Designing a minibinder against YbeY

The target is endoribonuclease YbeY from Halorhodospira halophila: MSELELAFQHVAGASAPEAERVQAWLEPVFEAHGRGGELTVRIVDEDESRALNRDYRGRDKPTNVLSFPCELPPGLPAEAAQILGDLVVCAPVVAREAAEQGKPEADHWAHMLVHGALHLLGYDHEDPAQAERMEAEERRILAALGVPDPYQER

The starting design is an 87-residue minibinder: MKSEKKEIAKALKKEAEKRLEKVAKIKEKEAELINEKDLKDIEDAIEKLEKIIEAMKKAKDLHAELFLPTVKFILKKVKEINEEINQ

Folding the sequences together gives this model.
Amino acid sequence: MSELELAFQHVAGASAPEAERVQAWLEPVFEAHGRGGELTVRIVDEDESRALNRDYRGRDKPTNVLSFPCELPPGLPAEAAQILGDLVVCAPVVAREAAEQGKPEADHWAHMLVHGALHLLGYDHEDPAQAERMEAEERRILAALGVPDPYQER
Amino acid sequence: MKSEKKEIAKALKKEAEKRLEKVAKIKEKEAELINEKDLKDIEDAIEKLEKIIEAMKKAKDLHAELFLPTVKFILKKVKEINEEINQ
Repeated sequence: MSELELAFQHVAGASAPEAERVQAWLEPVFEAHGRGGELTVRIVDEDESRALNRDYRGRDKPTNVLSFPCELPPGLPAEAAQILGDLVVCAPVVAREAAEQGKPEADHWAHMLVHGALHLLGYDHEDPAQAERMEAEERRILAALGVPDPYQER
Repeated sequence: MKSEKKEIAKALKKEAEKRLEKVAKIKEKEAELINEKDLKDIEDAIEKLEKIIEAMKKAKDLHAELFLPTVKFILKKVKEINEEINQ
């Protein structure tokens, strides 16, 4: 099983965790699903998040995480299955959300990255059953990382 | 509407992904079933991936920058497969 190869892109001026920490949060997500390979994580400011969100989602505003999965159909050969996708994380939005929710910024980073990675693996939350399944997986992975349940009522 | 850069970068990424898929399927064959067309397809994939990487570097736009590491990873994998098959 291939290890996680993280391509870490950090747009100048954005405050973010170090690549090693991002790697450590993401490895268990892919290991739990028997996946490995190359993943791009791009840390951006609000201007770039807005541009990407507008161009790819039609929403002219920054957002916390954008996920860009591999677009090939399922059933890929082993080497092609190593294309894990791309995540774009808007550092100012993560920081603001963490402050608004009264949680450590590092915990919110871990949650956003795990959430985005599960989207790359095909999880979704379009209906309540899908949402429950994704949230259960998020809780399980975050608990193993020592991160408190992000869905716990405070 | 400036969606042309997005569509170009997305199309180049998808072409690269398809090239790795094709080459990976060739690798899965029994060695004696890998024919001259398969070997040429791998050579063609390397050549095209190198051109894609050059185009993305020259574009200097955020869409190409976002996807470039994945295309470089794909080229690396295709080259590794080429070496394994020829040795």

The site has three parts. The target's strands present nonpolar A7, F68 and V88 among charged E5, E38, R42 and D86. A helical patch offers E48, L52, D55 and Y56, and a stretch of loop and helix runs from P69 to I83. The binder meets this surface with helices 1 and 3.

All structures and binding effects here are model predictions, not experimental findings. Each design adds mutations to the best binder so far, called the incumbent.

1. Q: Would you expect K76R with I81L to help this binder engage the target? A: No, the pair is predicted to hinder engagement greatly. Arginine keeps the salt bridge to target E5, but leucine loses the packing that isoleucine makes on target E79. That small change hardly explains so large a drop, and neither mutation can be blamed alone. The starting design remains the incumbent.

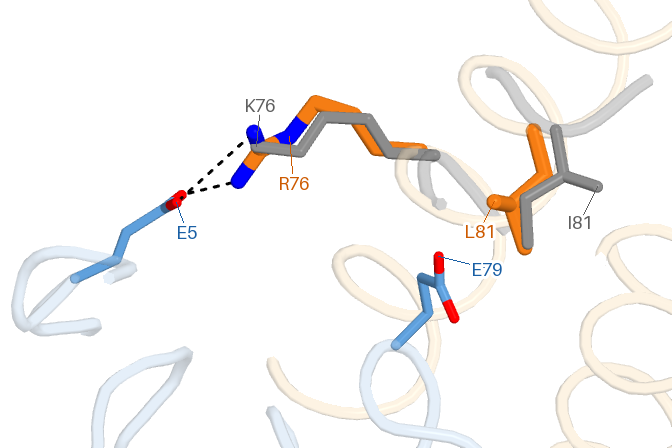
K76R and I81L with target E5 and E79, showing old side chains in gray, new ones in orange and target residues in blue. In every panel, a dashed line is a polar contact in that particular model; the text follows the consensus of the predictions, so the two can differ.

2. Q: Is the design with L20I and L62I a stronger or weaker binder than the incumbent? A: Neither, it is predicted to be about on par. Binder I62 rests on target E48 and L52 as leucine does, while binder I20 keeps target E79 and A80 but loses I83. Binder E17 gains a hydrogen bond to the backbone of target E71. These similar nonpolar side chains seem tolerated, but neither is kept.

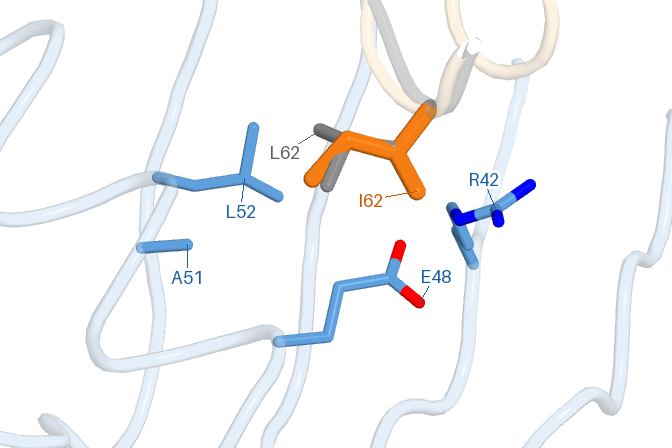
L62I with target R42, E48, A51 and L52.

3. Q: How does the design with K6F and A24L bind compared with the incumbent? A: It is predicted to bind more tightly. Binder F6 gives up lysine's hydrogen bond to the backbone of target D55 but still lies against D55 and Y56. Where alanine reaches only target P77, leucine also covers E79 and A80. Elsewhere, binder E21 gains target P73, while binder H63 and I74 stop packing against target Y56 and I83, respectively. Burying more nonpolar surface may explain the gain, though the two mutations' shares are unknown. This design becomes the incumbent.

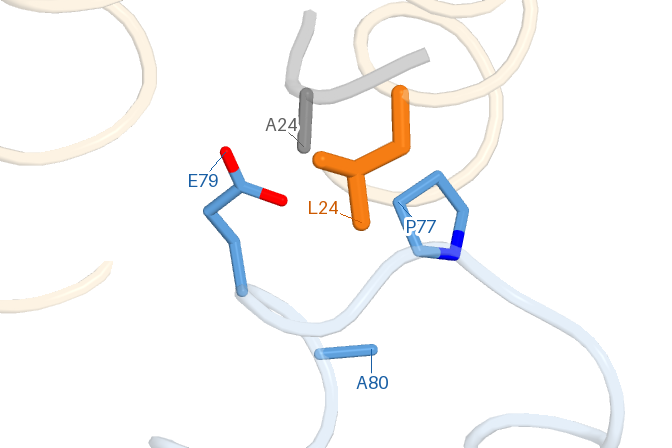
A24L with target P77, E79 and A80.

4. Q: Should F67Y with F73Y help the binder engage? A: No, the computed engagement is weaker. Binder F67 sits against target F68, whereas tyrosine only grazes F68 and D86. Binder Y73 gains a hydrogen bond to target Q82 but loses G37. The added hydroxyls may cost more to bury than they return. The incumbent stays.

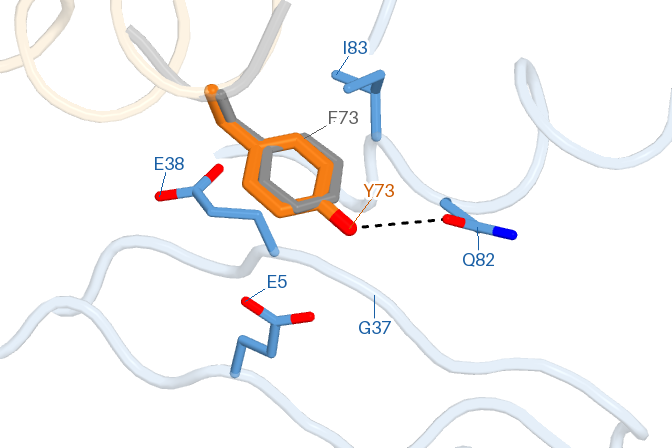
F73Y with target E5, G37, E38, Q82 and I83.

5. Q: Do K2I and F73M make a stronger or weaker binder? A: A much weaker one, by prediction. In the incumbent, K2 only brushes target D55, while F73 spans target E5, G37, E38, Q82 and I83. The new design cannot be placed reliably on the target, so its contacts are unknown. Losing the broad ring is a plausible but unproven cause. Both mutations are dropped.

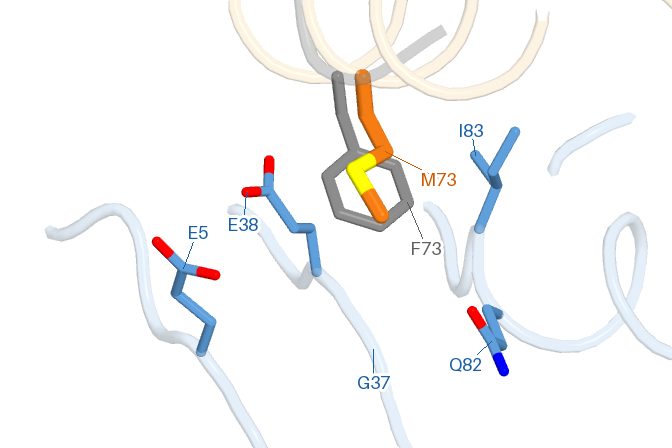
F73M with target E5, G37, E38, Q82 and I83.

6. Q: How does binding with L24F and F73Y compare with the incumbent's? A: It is modelled as weaker. Binder F24 covers target P77, E79 and A80 just as leucine does, so the extra bulk finds no new partner. Binder Y73 hydrogen-bonds to target Q82 but loses E5 and G37, which may outweigh the renewed contact of binder I74 with target I83. The incumbent stands.

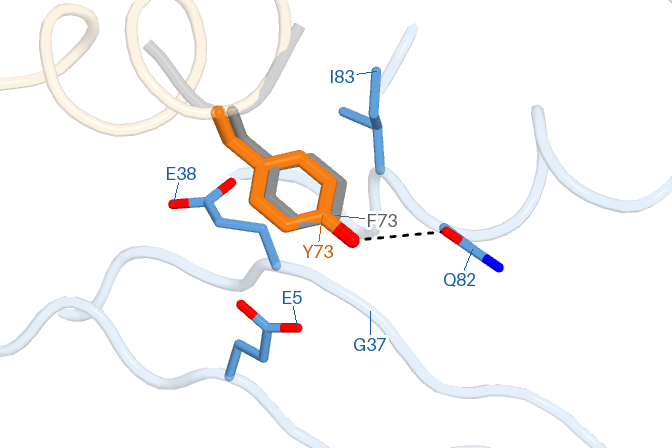
F73Y beside target E5, G37, E38, Q82 and I83.

7. Q: Would you expect F6L with L66F to aid engagement? A: No, the prediction is a large loss. Binder L6 still meets target D55 and Y56, and binder F66 adds target T40 to R42, F68, D86 and V88. Binder I74 regains target I83. However, binder H63 loses target L52 and its hydrogen bond to D55, and binder F67 comes off target F68. The larger ring may displace its neighbours. Neither mutation is kept.

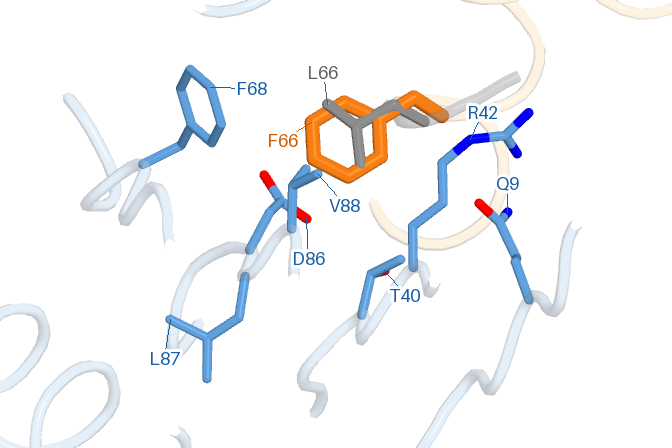
L66F with target Q9, T40, R42, F68, D86, L87 and V88.

8. Q: Is the design with E21R and F73Y stronger or weaker than the incumbent? A: Its predicted binding is weaker. Despite the reversed charge, binder R21 keeps target P73 and L76. Binder Y73 retains only target E38 and I83. All three designs with this tyrosine fall behind, which suggests that phenylalanine fits better, although each carries a second mutation. The incumbent is unchanged.

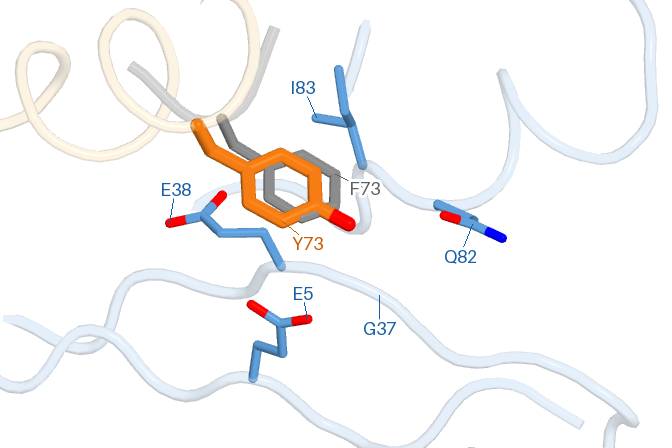
F73Y shown with target E5, G37, E38, Q82 and I83.

9. Q: How does the design with E21V and P69T bind relative to the incumbent? A: It is predicted to bind far more weakly. Valine loses target P73 and L76, and threonine trades proline's contact with target A7 for a hydrogen bond to Q9. The binder shifts, bringing its E4, A11 and E15 onto the target loop, while its F6 leaves target D55 and Y56 and its K13 loses a salt bridge to target D86. One or both original residues may help set the alignment, and both stay.

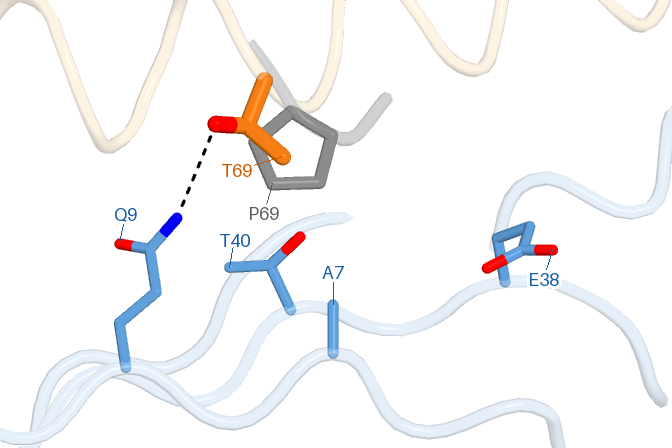
P69T with target A7, Q9, E38 and T40.

10. Q: Should P69V with F73L improve engagement? A: No, it is expected to hinder engagement severely. The proline against target A7 and the ring against E38, Q82 and I83 go together, and no reliable binding arrangement emerges. There are no new contacts to explain the result, but every design that alters either position has fallen behind. The incumbent holds.

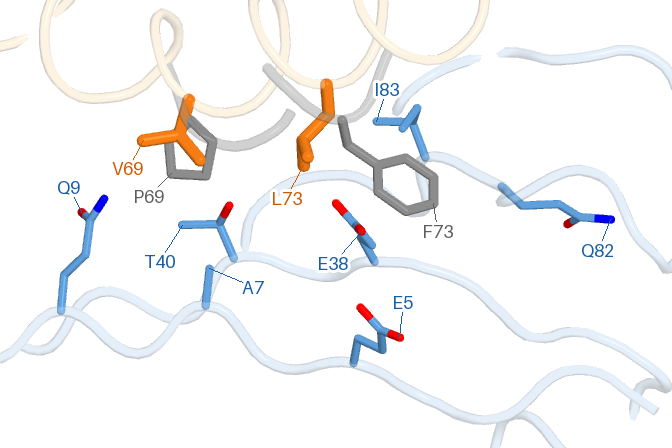
F73L and P69V with target E5, A7, Q9, E38, T40, Q82 and I83.

11. Q: Do L20M and I74V strengthen or weaken binding? A: Neither, predicted binding is about level. Binder position 20 moves from target I83 to E79, while valine settles against target I83, which isoleucine only skims. The changes may offset each other. They are not carried forward.

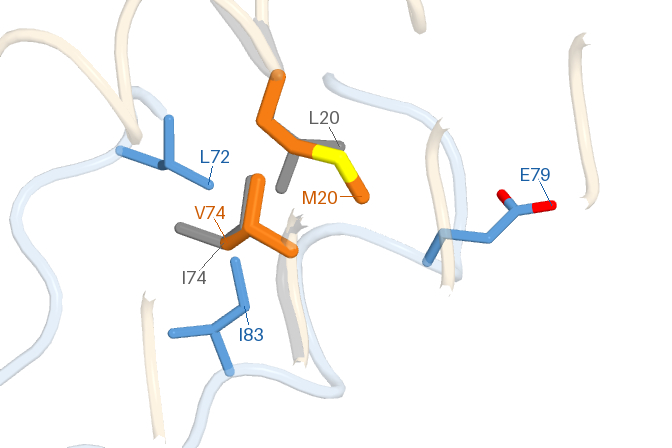
L20M and I74V with target L72, E79 and I83.

12. Q: How does the design with E21W and F67L compare with the incumbent? A: Its modelled binding is weaker. Tryptophan keeps target L76 but loses P73, and leucine leaves target F68, only brushing Y56 and D86. Binder I74 replaces L20 against target I83, binder H63 loses target L52, and binder T70 loses its hydrogen bond to target D86. As in design 4, losing contact with target F68 may contribute. Both mutations are dropped.

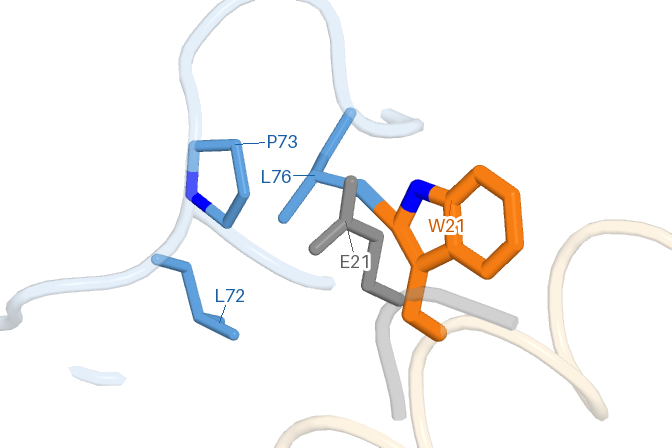
E21W with target L72, P73 and L76.

13. Q: Would you expect K2P with E28M to help the binder engage? A: Yes, the pair is predicted to help. Proline rests against target D55, which lysine only grazes, and the backbone of binder S3 gains a hydrogen bond to that aspartate. Methionine meets target P77 as glutamate does. Proline may steady the binder's N-terminal loop, and an uncharged side chain may better suit the nonpolar ring of target P77, but neither effect is isolated. This design becomes the incumbent.

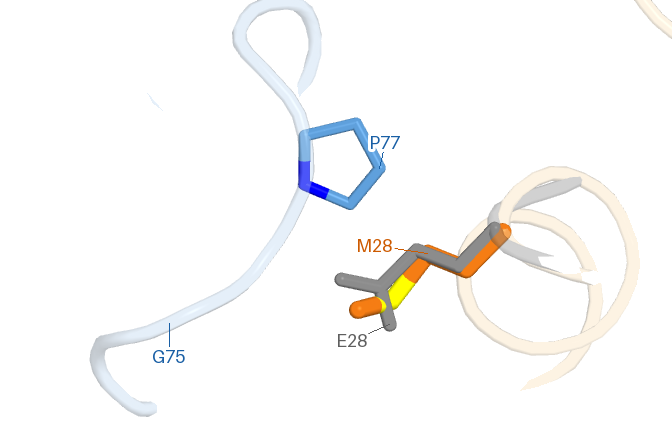
E28M with target G75 and P77.

14. Q: Is the design with S3Y and T70K a stronger or weaker binder? A: Weaker, by prediction. Lysine replaces threonine's hydrogen bonds to target E38 and D86 with salt bridges and adds hydrogen bonds to target T40 and the G85 backbone. Yet tyrosine forfeits serine's hydrogen bonds to target D55, binder P2 leaves that residue too, and binder K13 and L66 lose target D86. The new contacts apparently fail to repay these losses, and the incumbent stays.

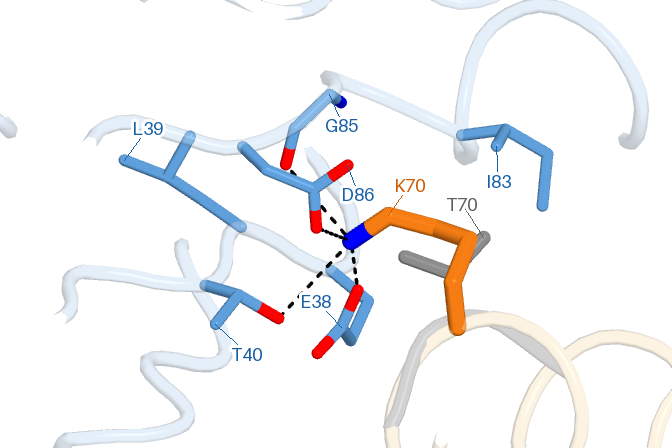
T70K with target E38, L39, T40, I83, G85 and D86.

15. Q: How does binding with M1G and L20F compare with the incumbent's? A: It is computed to be far weaker. Binder M1 skims target D55 and binder L20 sits against target I83, but neither replacement holds a lasting contact. The binder shifts: its P2 and S3 leave target D55, while its E15 reaches target C70 and its R19 reaches target F68 and D86. Since isoleucine and methionine seem tolerated at position 20, the rigid ring may be too bulky, though glycine could contribute. Neither mutation is kept.

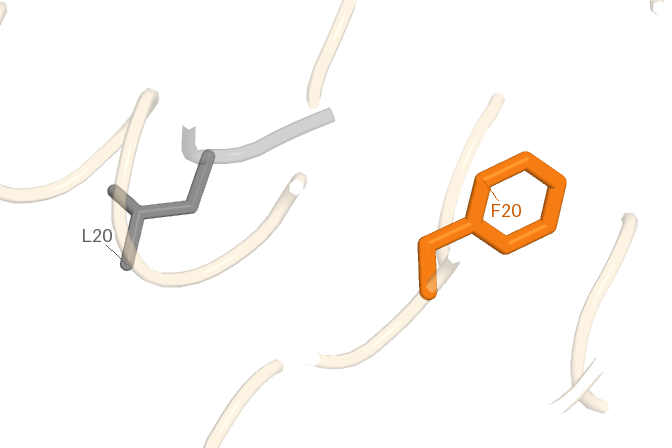
L20F, with the old binder overlaid on the new pose and no target residue near enough to draw.

The best design overall is design 13, which carries K2P, K6F, A24L and E28M: MPSEKFEIAKALKKEAEKRLEKVLKIKMKEAELINEKDLKDIEDAIEKLEKIIEAMKKAKDLHAELFLPTVKFILKKVKEINEEINQ

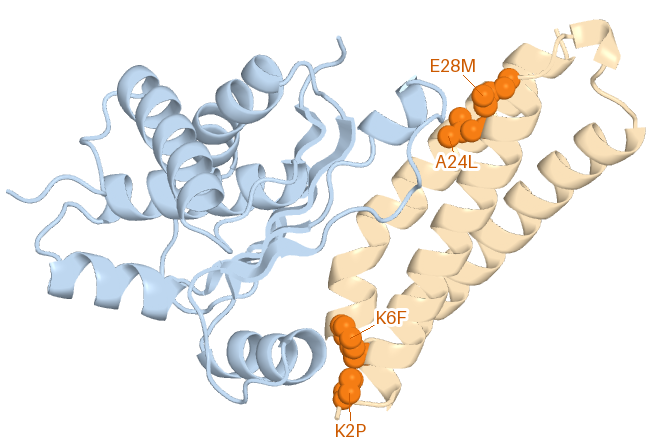
The final complex, with the target pale blue, the binder pale orange and side chains that differ from the start as orange spheres.

The predictions favor a binder that holds all three parts of the site. At target D55 and Y56, they favor binder P2, a hydrogen-bonding S3 and aromatic F6. Around target P77, they favor nonpolar binder L24 and M28. Across the strands, they favor keeping the binder's L66, F67, P69 and F73 for packing, T70 for hydrogen bonds, and K13, E65 and K76 for salt bridges to target D86, R42 and E5, respectively.

Binder positions 20, 62 and 74 appear to accept modest nonpolar swaps. With the caution that every mutation comes paired, the predictions disfavor replacing binder F67, P69 or F73, placing rings at positions 3, 20 or 66, and gaining polar contacts at the expense of established ones.